The target is an HTH cro/C1-type domain-containing protein from Acetobacter: MTPDDIKTARQKAGLTQQESADMMRVHLRTWQKWEYGKREMSLGLLEMFLILSREPNVSNDHAADLERETE

The starting binder is an antibody Fv: VH: QVQLPESGPRLVKPSETLSLTCSVSGESISSDDNFWTWIRQHPGKGLEWIGNIHEDGNADYSPSLKTRLTISIDTSKNQFYLRLNSATAADTAVYYCARLYDLSRTGYIDYNYIDVWGQGTTVTVSS VL: DIVMTQSPLSLPVTPGEPASISCRSSQSLLLRDDINYLDWYLQKPGQSPQLLIYLVSKRFSGVPDRFSGSGSGTYFTLKISRVEAEDVGVYYCMQTRSLPLTFGQGTKVEIK

Backbone model:
């Protein structure tokens, strides 16, 4: 996946970079490095973002459980 | 050593545009992936973050100021700028430019801190 | 917005005494990378602010070892083991976890 794919996913979700970083519980600078192509975002992290952005009732507890499974 | 002098008019009339320049000396504004920052301090009050700009022109703005605020950068002049439209007396403050340093250059920790501040310039918005 | 609340707001000290300043955040400053995004700044009279502590507890270059920071999550502390006359000024905590970046109200340390 490309930086453009990440930007497109965020924009389709209607989220700012800060809101996207908050949803993933990562720092804004980490999200920006993914979106600007300075760091590769794993498919697992992008999939988690897509799940969280489409299901706004999926809480931080659910995101935390998903995160532990991908570690 | 890096210095960040601020310059611009010290007196601005209400409804006019507050414009400031930060001139970066001692390093290239575009060398280290830093953010360049405006912060202000109202008389007798604490510090308020205004916004950041990266060397590529991407800017982040305080939500309370965003509708009136433009931060821009000119890497060929080694300068970045603050433009705040429709000034009111509430914009009277000392304005600082600052470097928000990217610590990730020394590792892969995504952390920024403000390690260099300008001397500050007082802008008064008054008739 | 993450609100940063400092206590006390005014701290008169006798030189040689310890001082302690607390900072609370309205949200946890801890993210998945196990980093708390909290800095401390000092603004001496008539001067611009200067960085003292970053990453909660790391002293910036040139900062004396009498300054120390600690804490996690929503509660953080700056300690000065023995206050010196040059330490007077206003101390600010600042969070860099999320935009907008926000400062505490400041703690004025002065010699009594």
């Amino acid at each position: 996946m490309t930086p453009d794919d990440i930007k497109t996913a965020r924009q389709k979700a209607g989220l700012t970079q800060q809101e996207s970083a908050d949803m993933m519980r990562v720092h804004l600078r980490t999200w920006q490095k993914w979106e600007y192509g300075k760091r590769e975002m794993s498919l697992g992290l992008l999939e988690m973002f897509l799940i969280l952005s489409r299901e706004p009732n999926v809480s931080n507890d659910h995101a935390a459980d998903l995160e532990r499974e991908t570690e | 050593q890096v210095q960040l002098p601020e310059s611009g008019p010290r007196l601005v009339k209400p409804s006019e545009t507050l414009s400031l320049t930060c001139s970066v000396s001692g390093e290239s504004i575009s060398s280290d992936d830093n953010f360049w920052t405006w912060i202000r301090q109202h008389p007798g009050k604490g510090l308020e973050w205004i916004g950041n700009i990266h060397e590529d022109g991407n800017a982040d703005y305080s939500p309370s100021l965003k509708t009136r605020l433009t931060i821009s950068i000119d890497t060929s002049k080694n300068q970045f700028y603050l433009r705040l439209n429709s000034a009111t007396a509430a914009d009277t403050a000392v304005y600082y430019c600052a470097r928000l340093y990217d610590l990730s250059r020394t590792g892969y920790i995504d952390y920024n801190y403000i390690d260099v501040w300008g001397q500050g310039t007082t802008v008064t918005v008054s008739s | 917005d993450i609100v940063m609340t400092q206590s006390p707001l005014s701290l008169p000290v006798t030189p040689g005494e310890p001082a302690s300043i607390s900072c609370r955040s309205s949200q946890s400053l801890l993210l998945r990378d196990d980093i708390n995004y909290l800095d401390w700044y000092l603004q001496k009279p008539g001067q611009s602010p200067q960085l003292l502590i970053y990453l909660v507890s790391k002293r910036f270059s040139g900062v004396p070892d009498r300054f120390s920071g600690s804490g996690s999550g929503t509660y953080f502390t700056l300690k000065i083991s023995r206050v010196e006359a040059e330490d007077v000024g206003v101390y600010y905590c600042m969070q860099t976890r999320s935009l907008p970046l926000t400062f505490g109200q400041g703690t004025k340390v002065e010699i009594k």

Binder residues are marked HC (heavy chain) or LC (light chain) and numbered sequentially along each chain; unmarked residues are the target's. The heavy chain faces a basic patch formed by helical R29 and K33 and loop residues K38 and R39. The light chain covers the loop from R25 to H27 and nearby Q18, D22 and L28. All structures and effects are computed, not measured by experiment.

## Candidate 1: LC L30M

With LC L30M, the predicted interaction is undisturbed relative to the starting design, the current lead. The CDR-L1 leucine only grazes R25, and methionine finds no lasting partner, so the exchange probably lies too far out to matter.

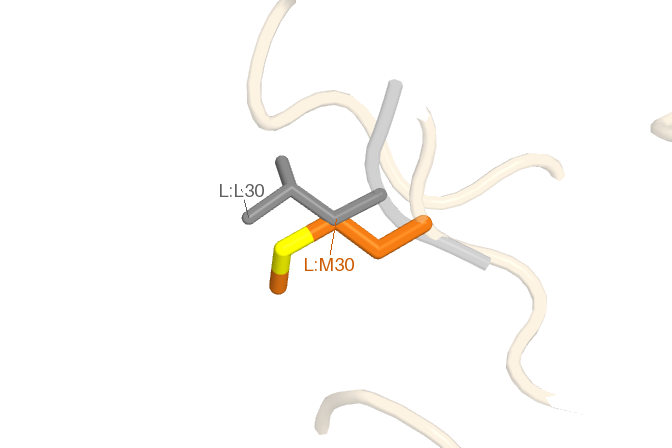
LC L30M, with no target residue near enough to draw; close-ups show old side chains in gray, new ones in orange and target residues in blue. Here and below, any dashes link polar atoms that lie close in one sampled model; a bond that most other predictions lack is treated as absent in the text.

## Candidate 2: HC D110S and LC R32E

Together, HC D110S and LC R32E leave the modelled binder about as sticky as the current lead. In CDR-H3, serine gives up aspartate's salt bridges to K33 and R39 but hydrogen-bonds to T30 and R39. In CDR-L1, glutamate trades hydrogen bonds with the M24 and R25 backbone for a salt bridge to R25. Gains may offset losses.

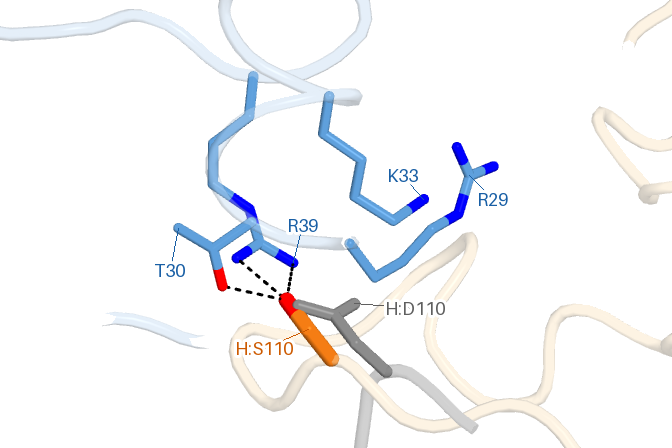
HC D110S with target R29, T30, K33 and R39.

## Candidate 3: HC D110N and LC Y37H

Comparing HC D110N plus LC Y37H with the current lead, predicted binding strongly favors the lead. Asparagine removes a charge facing K33 and R39, while histidine shrinks the CDR-L1 ring lying against H27. The candidate cannot be placed reliably, and neither change can be blamed alone.

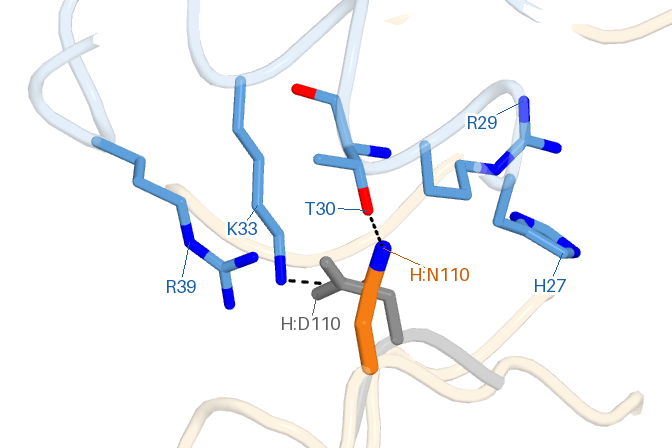
HC D110N with target H27, R29, T30, K33 and R39.

## Candidate 4: LC R32W and LC L99F

Predicted binding after LC R32W and LC L99F is on par with the current lead's. Tryptophan still rests against R25, though without arginine's hydrogen bonds. In CDR-L3, phenylalanine keeps leucine's contact with L28 and its backbone hydrogen bond to Q18. The larger rings seem to fit without adding anything.

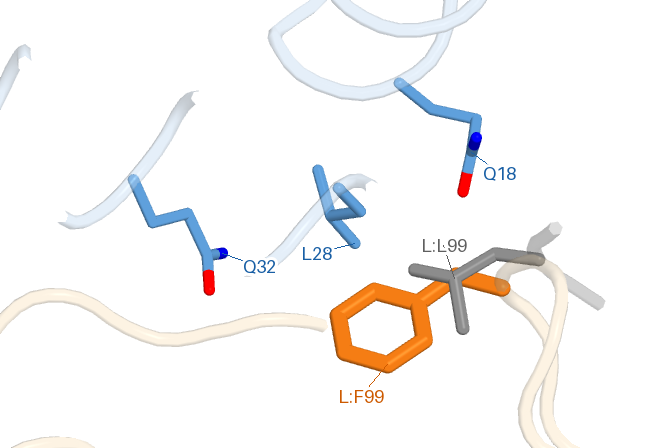
LC L99F with target Q18, L28 and Q32.

## Candidate 5: LC L31R and LC Y37L

The computed verdict on LC L31R with LC Y37L is greatly reduced binding. The original CDR-L1 leucine lies across R25, V26 and H27, and the tyrosine also meets H27. Putting a positive charge near R25 or removing the aromatic ring could each spoil this fit, but no dependable pose emerges to distinguish them.

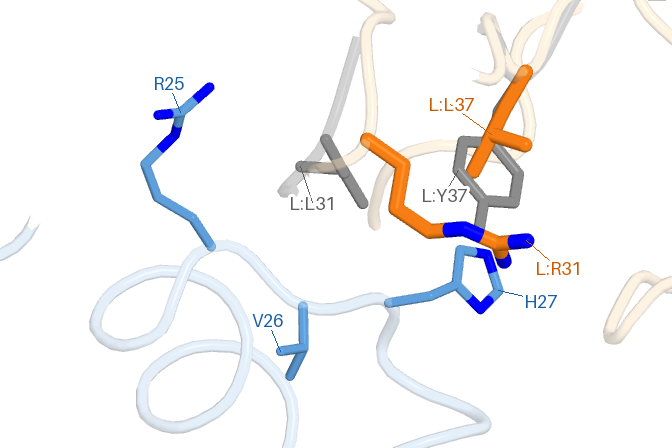
LC L31R and LC Y37L laid onto the earlier design's pose, with target R25, V26 and H27.

## Candidate 6: HC E55D

HC E55D leaves the predicted interaction essentially undisturbed. This CDR-H2 change shortens the side chain and preserves its charge, and neither acid holds a consistent contact with the target.

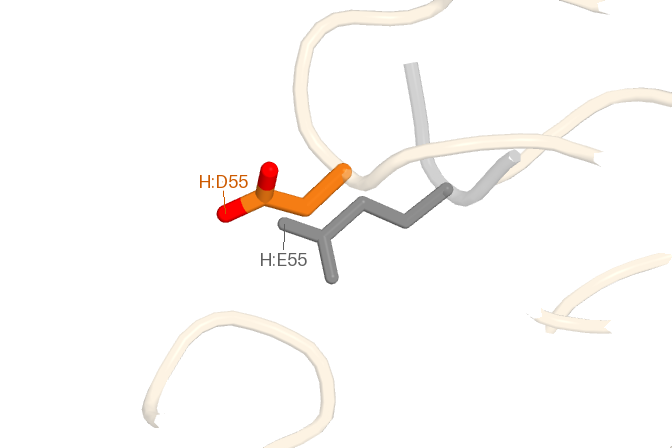
HC E55D, with no target residue near enough to draw.

## Candidate 7: HC D110G

HC D110G renders the binder neither more nor less sticky in the prediction. Glycine forfeits the salt bridges to K33 and R39 and the hydrogen bond to T30, but its backbone bonds to H27. Meanwhile, HC D33 switches its salt bridge from K38 to K33, possibly compensating. The charge of HC D110 thus appears dispensable here.

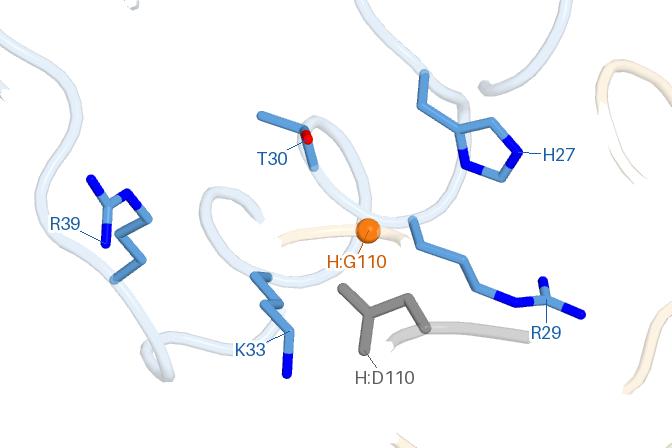
HC D110G with target H27, R29, T30, K33 and R39.

## Candidate 8: HC N58Y and HC D110T

Between HC N58Y plus HC D110T and the current lead, the predicted advantage goes to the lead. Tyrosine adds bulk in CDR-H2 where asparagine only brushes Y36, and threonine puts a neutral, branched side chain by the basic patch. Either might crowd the interface, but the pose is too uncertain to tell.

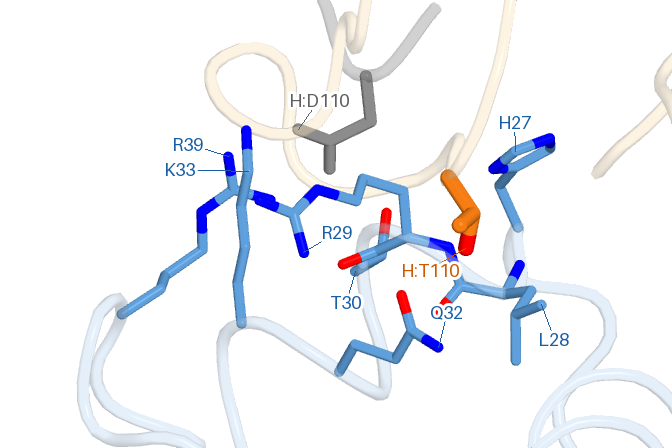
HC D110T laid onto the earlier design's pose, with target H27, R29, T30, K33 and R39 among the residues drawn.

## Candidate 9: HC E55D and HC S104T

After HC E55D and HC S104T, expected binding matches the current lead's. The aspartate again finds no regular partner. In CDR-H3, threonine retains a hydroxyl and with it serine's hydrogen bond to K33, which plausibly explains the tie.

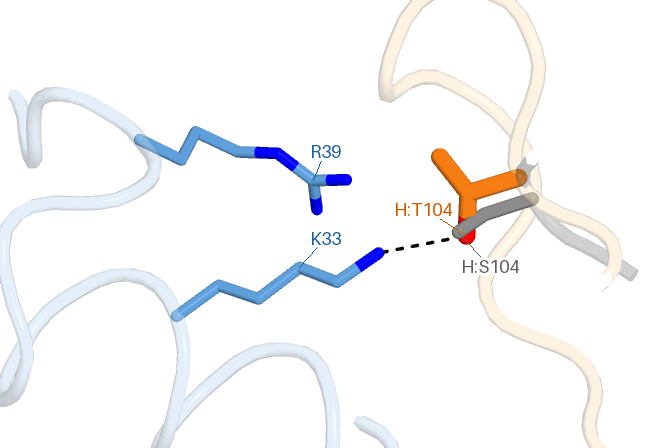
HC S104T with target K33 and R39.

## Candidate 10: LC Y37F

The predicted verdict on LC Y37F is improved binding, and this candidate becomes the current lead. Both rings lie against H27, so removing the hydroxyl may spare the cost of burying a polar group. Elsewhere, HC N58 meets Y36 and HC D60 hydrogen-bonds to Q32, but these contacts also appear in tied candidates and do not explain the gain.

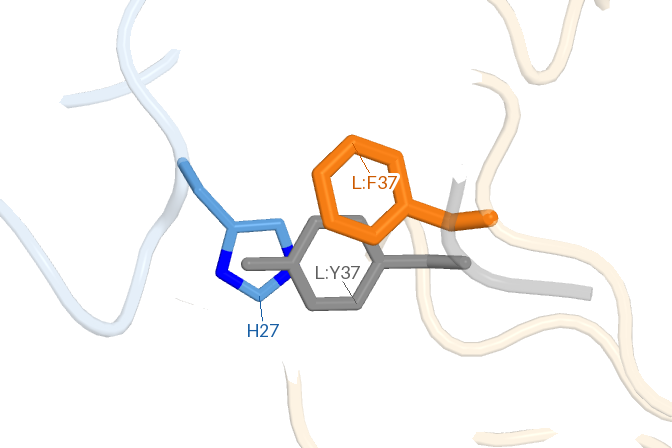
LC Y37F with target H27.

## Candidate 11: LC L31S

Owing to LC L31S, the predicted interaction is severely undermined. Leucine covers V26 and H27 in the current lead, whereas the serine candidate has no trustworthy pose. A small polar side chain probably cannot replace that hydrophobic cover.

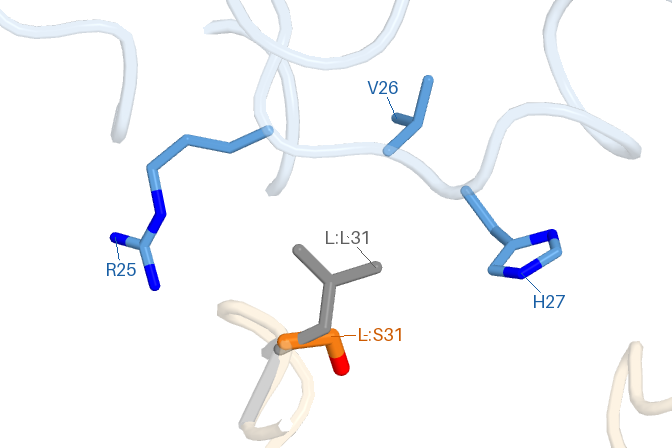
LC L31S laid onto the earlier design's pose, with target R25, V26 and H27.

## Candidate 12: HC D110L and LC R32K

HC D110L and LC R32K make the modelled binder far less sticky. Leucine brings a hydrocarbon to where aspartate pairs with K33 and R39. Lysine replaces an arginine that now hydrogen-bonds to the A64 backbone, close to the like-charged R68. Poor solvation of the basic patch is a possible cause, but the pose is unresolved and the changes cannot be separated.

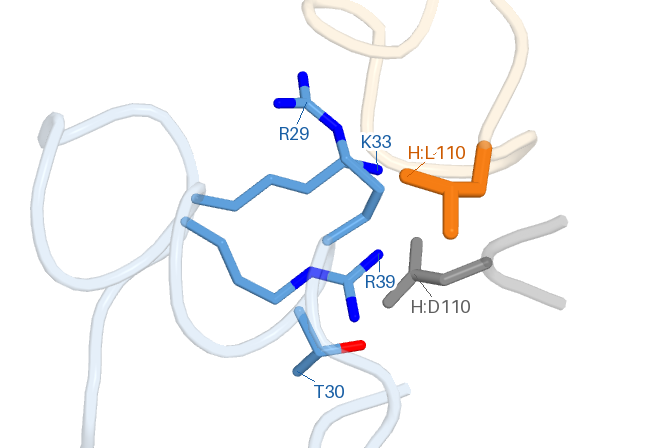
HC D110L with target R29, T30, K33 and R39.

## Candidate 13: HC L103I and HC R105L

Setting HC L103I plus HC R105L against the current lead, predicted binding favors the candidate, which becomes the lead and retains LC Y37F. Neither CDR-H3 position consistently touches the target, before or after. However, HC Y108 gains contact with W34 and a backbone hydrogen bond to T30, while HC S104 releases K33. The pair may reshape the loop or ease repulsion from the basic patch.

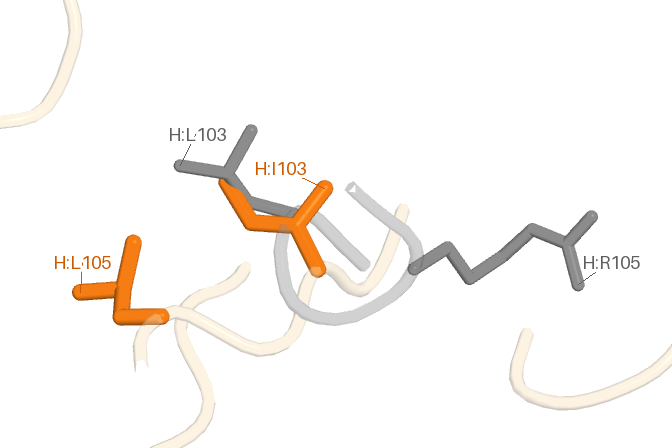
HC L103I and HC R105L, with no target residue near enough to draw.

## Candidate 14: HC D102T

Computed binding after HC D102T is worse than the current lead's. This CDR-H3 aspartate forms salt bridges with both R29 and K33, while threonine merely leans against R29. Losing the paired charges is the likely cost.

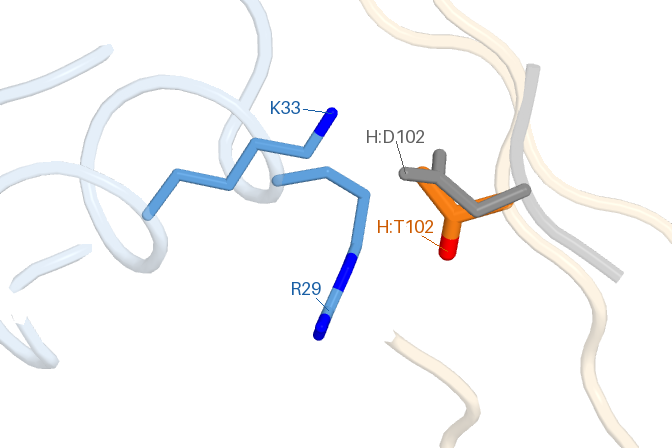
HC D102T with target R29 and K33.

## Candidate 15: LC R97E

The modelled verdict on LC R97E is reduced binding. The CDR-L3 arginine forms a salt bridge with D22, and glutamate instead puts two negative charges together. Several tied candidates also lose this bridge, so repulsion may matter more than its absence.

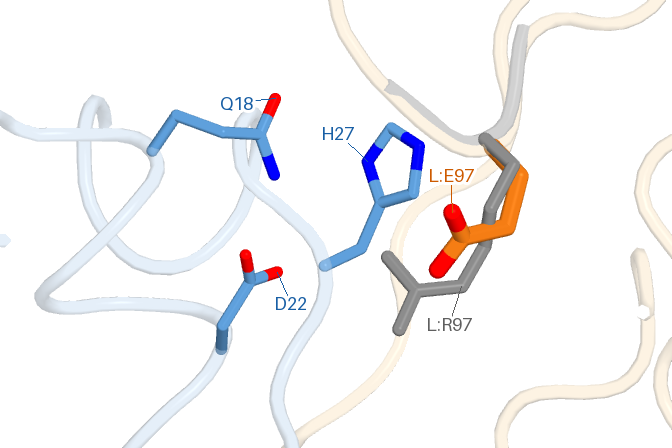
LC R97E with target Q18, D22 and H27.

## Candidate 16: HC Y108R

With HC Y108R, the predicted interaction is weakened. The CDR-H3 tyrosine nestles against W34 and T70, and its backbone bonds to T30. Arginine only skims T30 and R39, suggesting that a flexible cation is a poor substitute for a ring beside this basic surface.

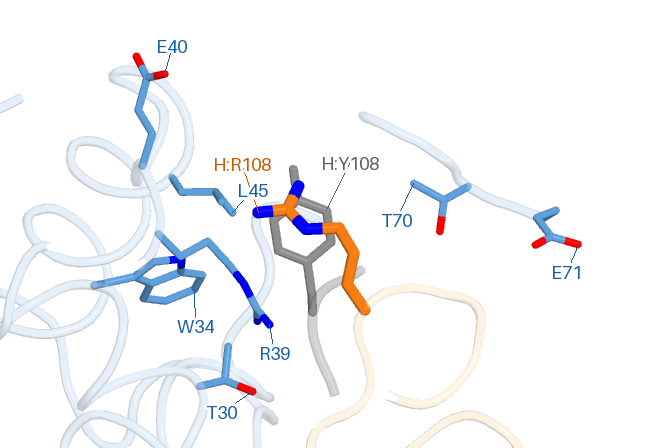
HC Y108R with target T30, W34, R39 and T70 among the residues drawn.

## Candidate 17: LC L31G

LC L31G renders the binder much less sticky in the model. Glycine removes the side chain spanning R25, V26 and H27, and no convincing pose remains. As with serine, lost hydrophobic cover is the probable reason.

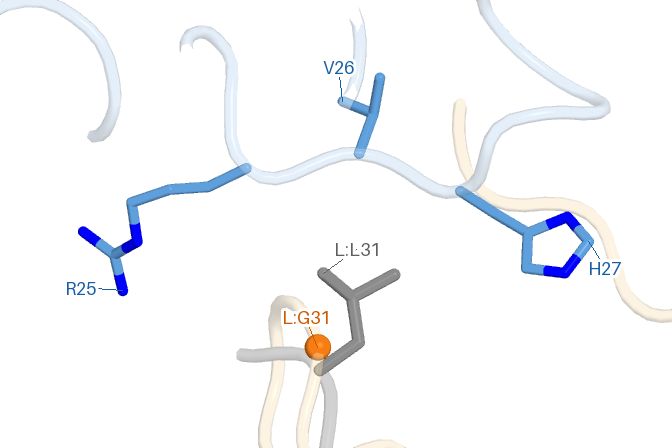
LC L31G with target R25, V26 and H27.

## What the target favors

The best design overall is candidate 13, carrying LC Y37F, HC L103I and HC R105L: VH: QVQLPESGPRLVKPSETLSLTCSVSGESISSDDNFWTWIRQHPGKGLEWIGNIHEDGNADYSPSLKTRLTISIDTSKNQFYLRLNSATAADTAVYYCARLYDISLTGYIDYNYIDVWGQGTTVTVSS VL: DIVMTQSPLSLPVTPGEPASISCRSSQSLLLRDDINFLDWYLQKPGQSPQLLIYLVSKRFSGVPDRFSGSGSGTYFTLKISRVEAEDVGVYYCMQTRSLPLTFGQGTKVEIK

It is predicted to bind far better than the starting design, with moderate confidence in the modelled interface.

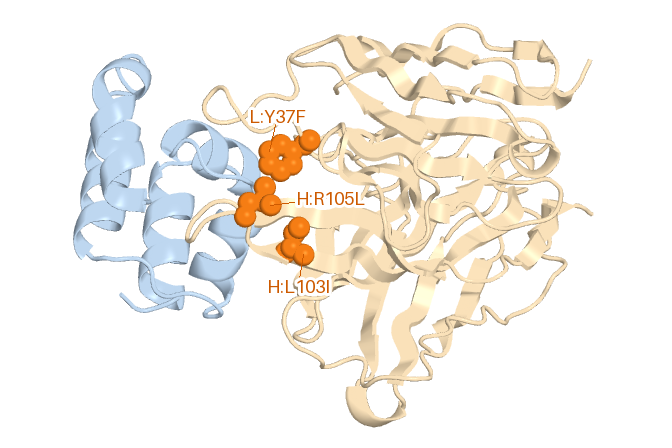
The final complex, with the target pale blue, the binder pale orange and side chains that differ from the start as orange spheres.

Over the loop from R25 to H27, the predictions favor leucine at LC 31 and phenylalanine at LC 37. They also favor aspartate at HC 102 for R29 and K33, an aromatic ring at HC 108 against W34, and arginine at LC 97 opposite D22. Isoleucine at HC 103 and leucine at HC 105 help as a pair, apparently indirectly.

HC 110 accepts glycine as well as aspartate, and serine in the one pairing tried. Asparagine, threonine and leucine there fare poorly, though always alongside another change. The clearest things to avoid are shrinking LC L31, neutralizing HC D102, placing an acid opposite D22 and replacing the HC Y108 ring with a positive charge.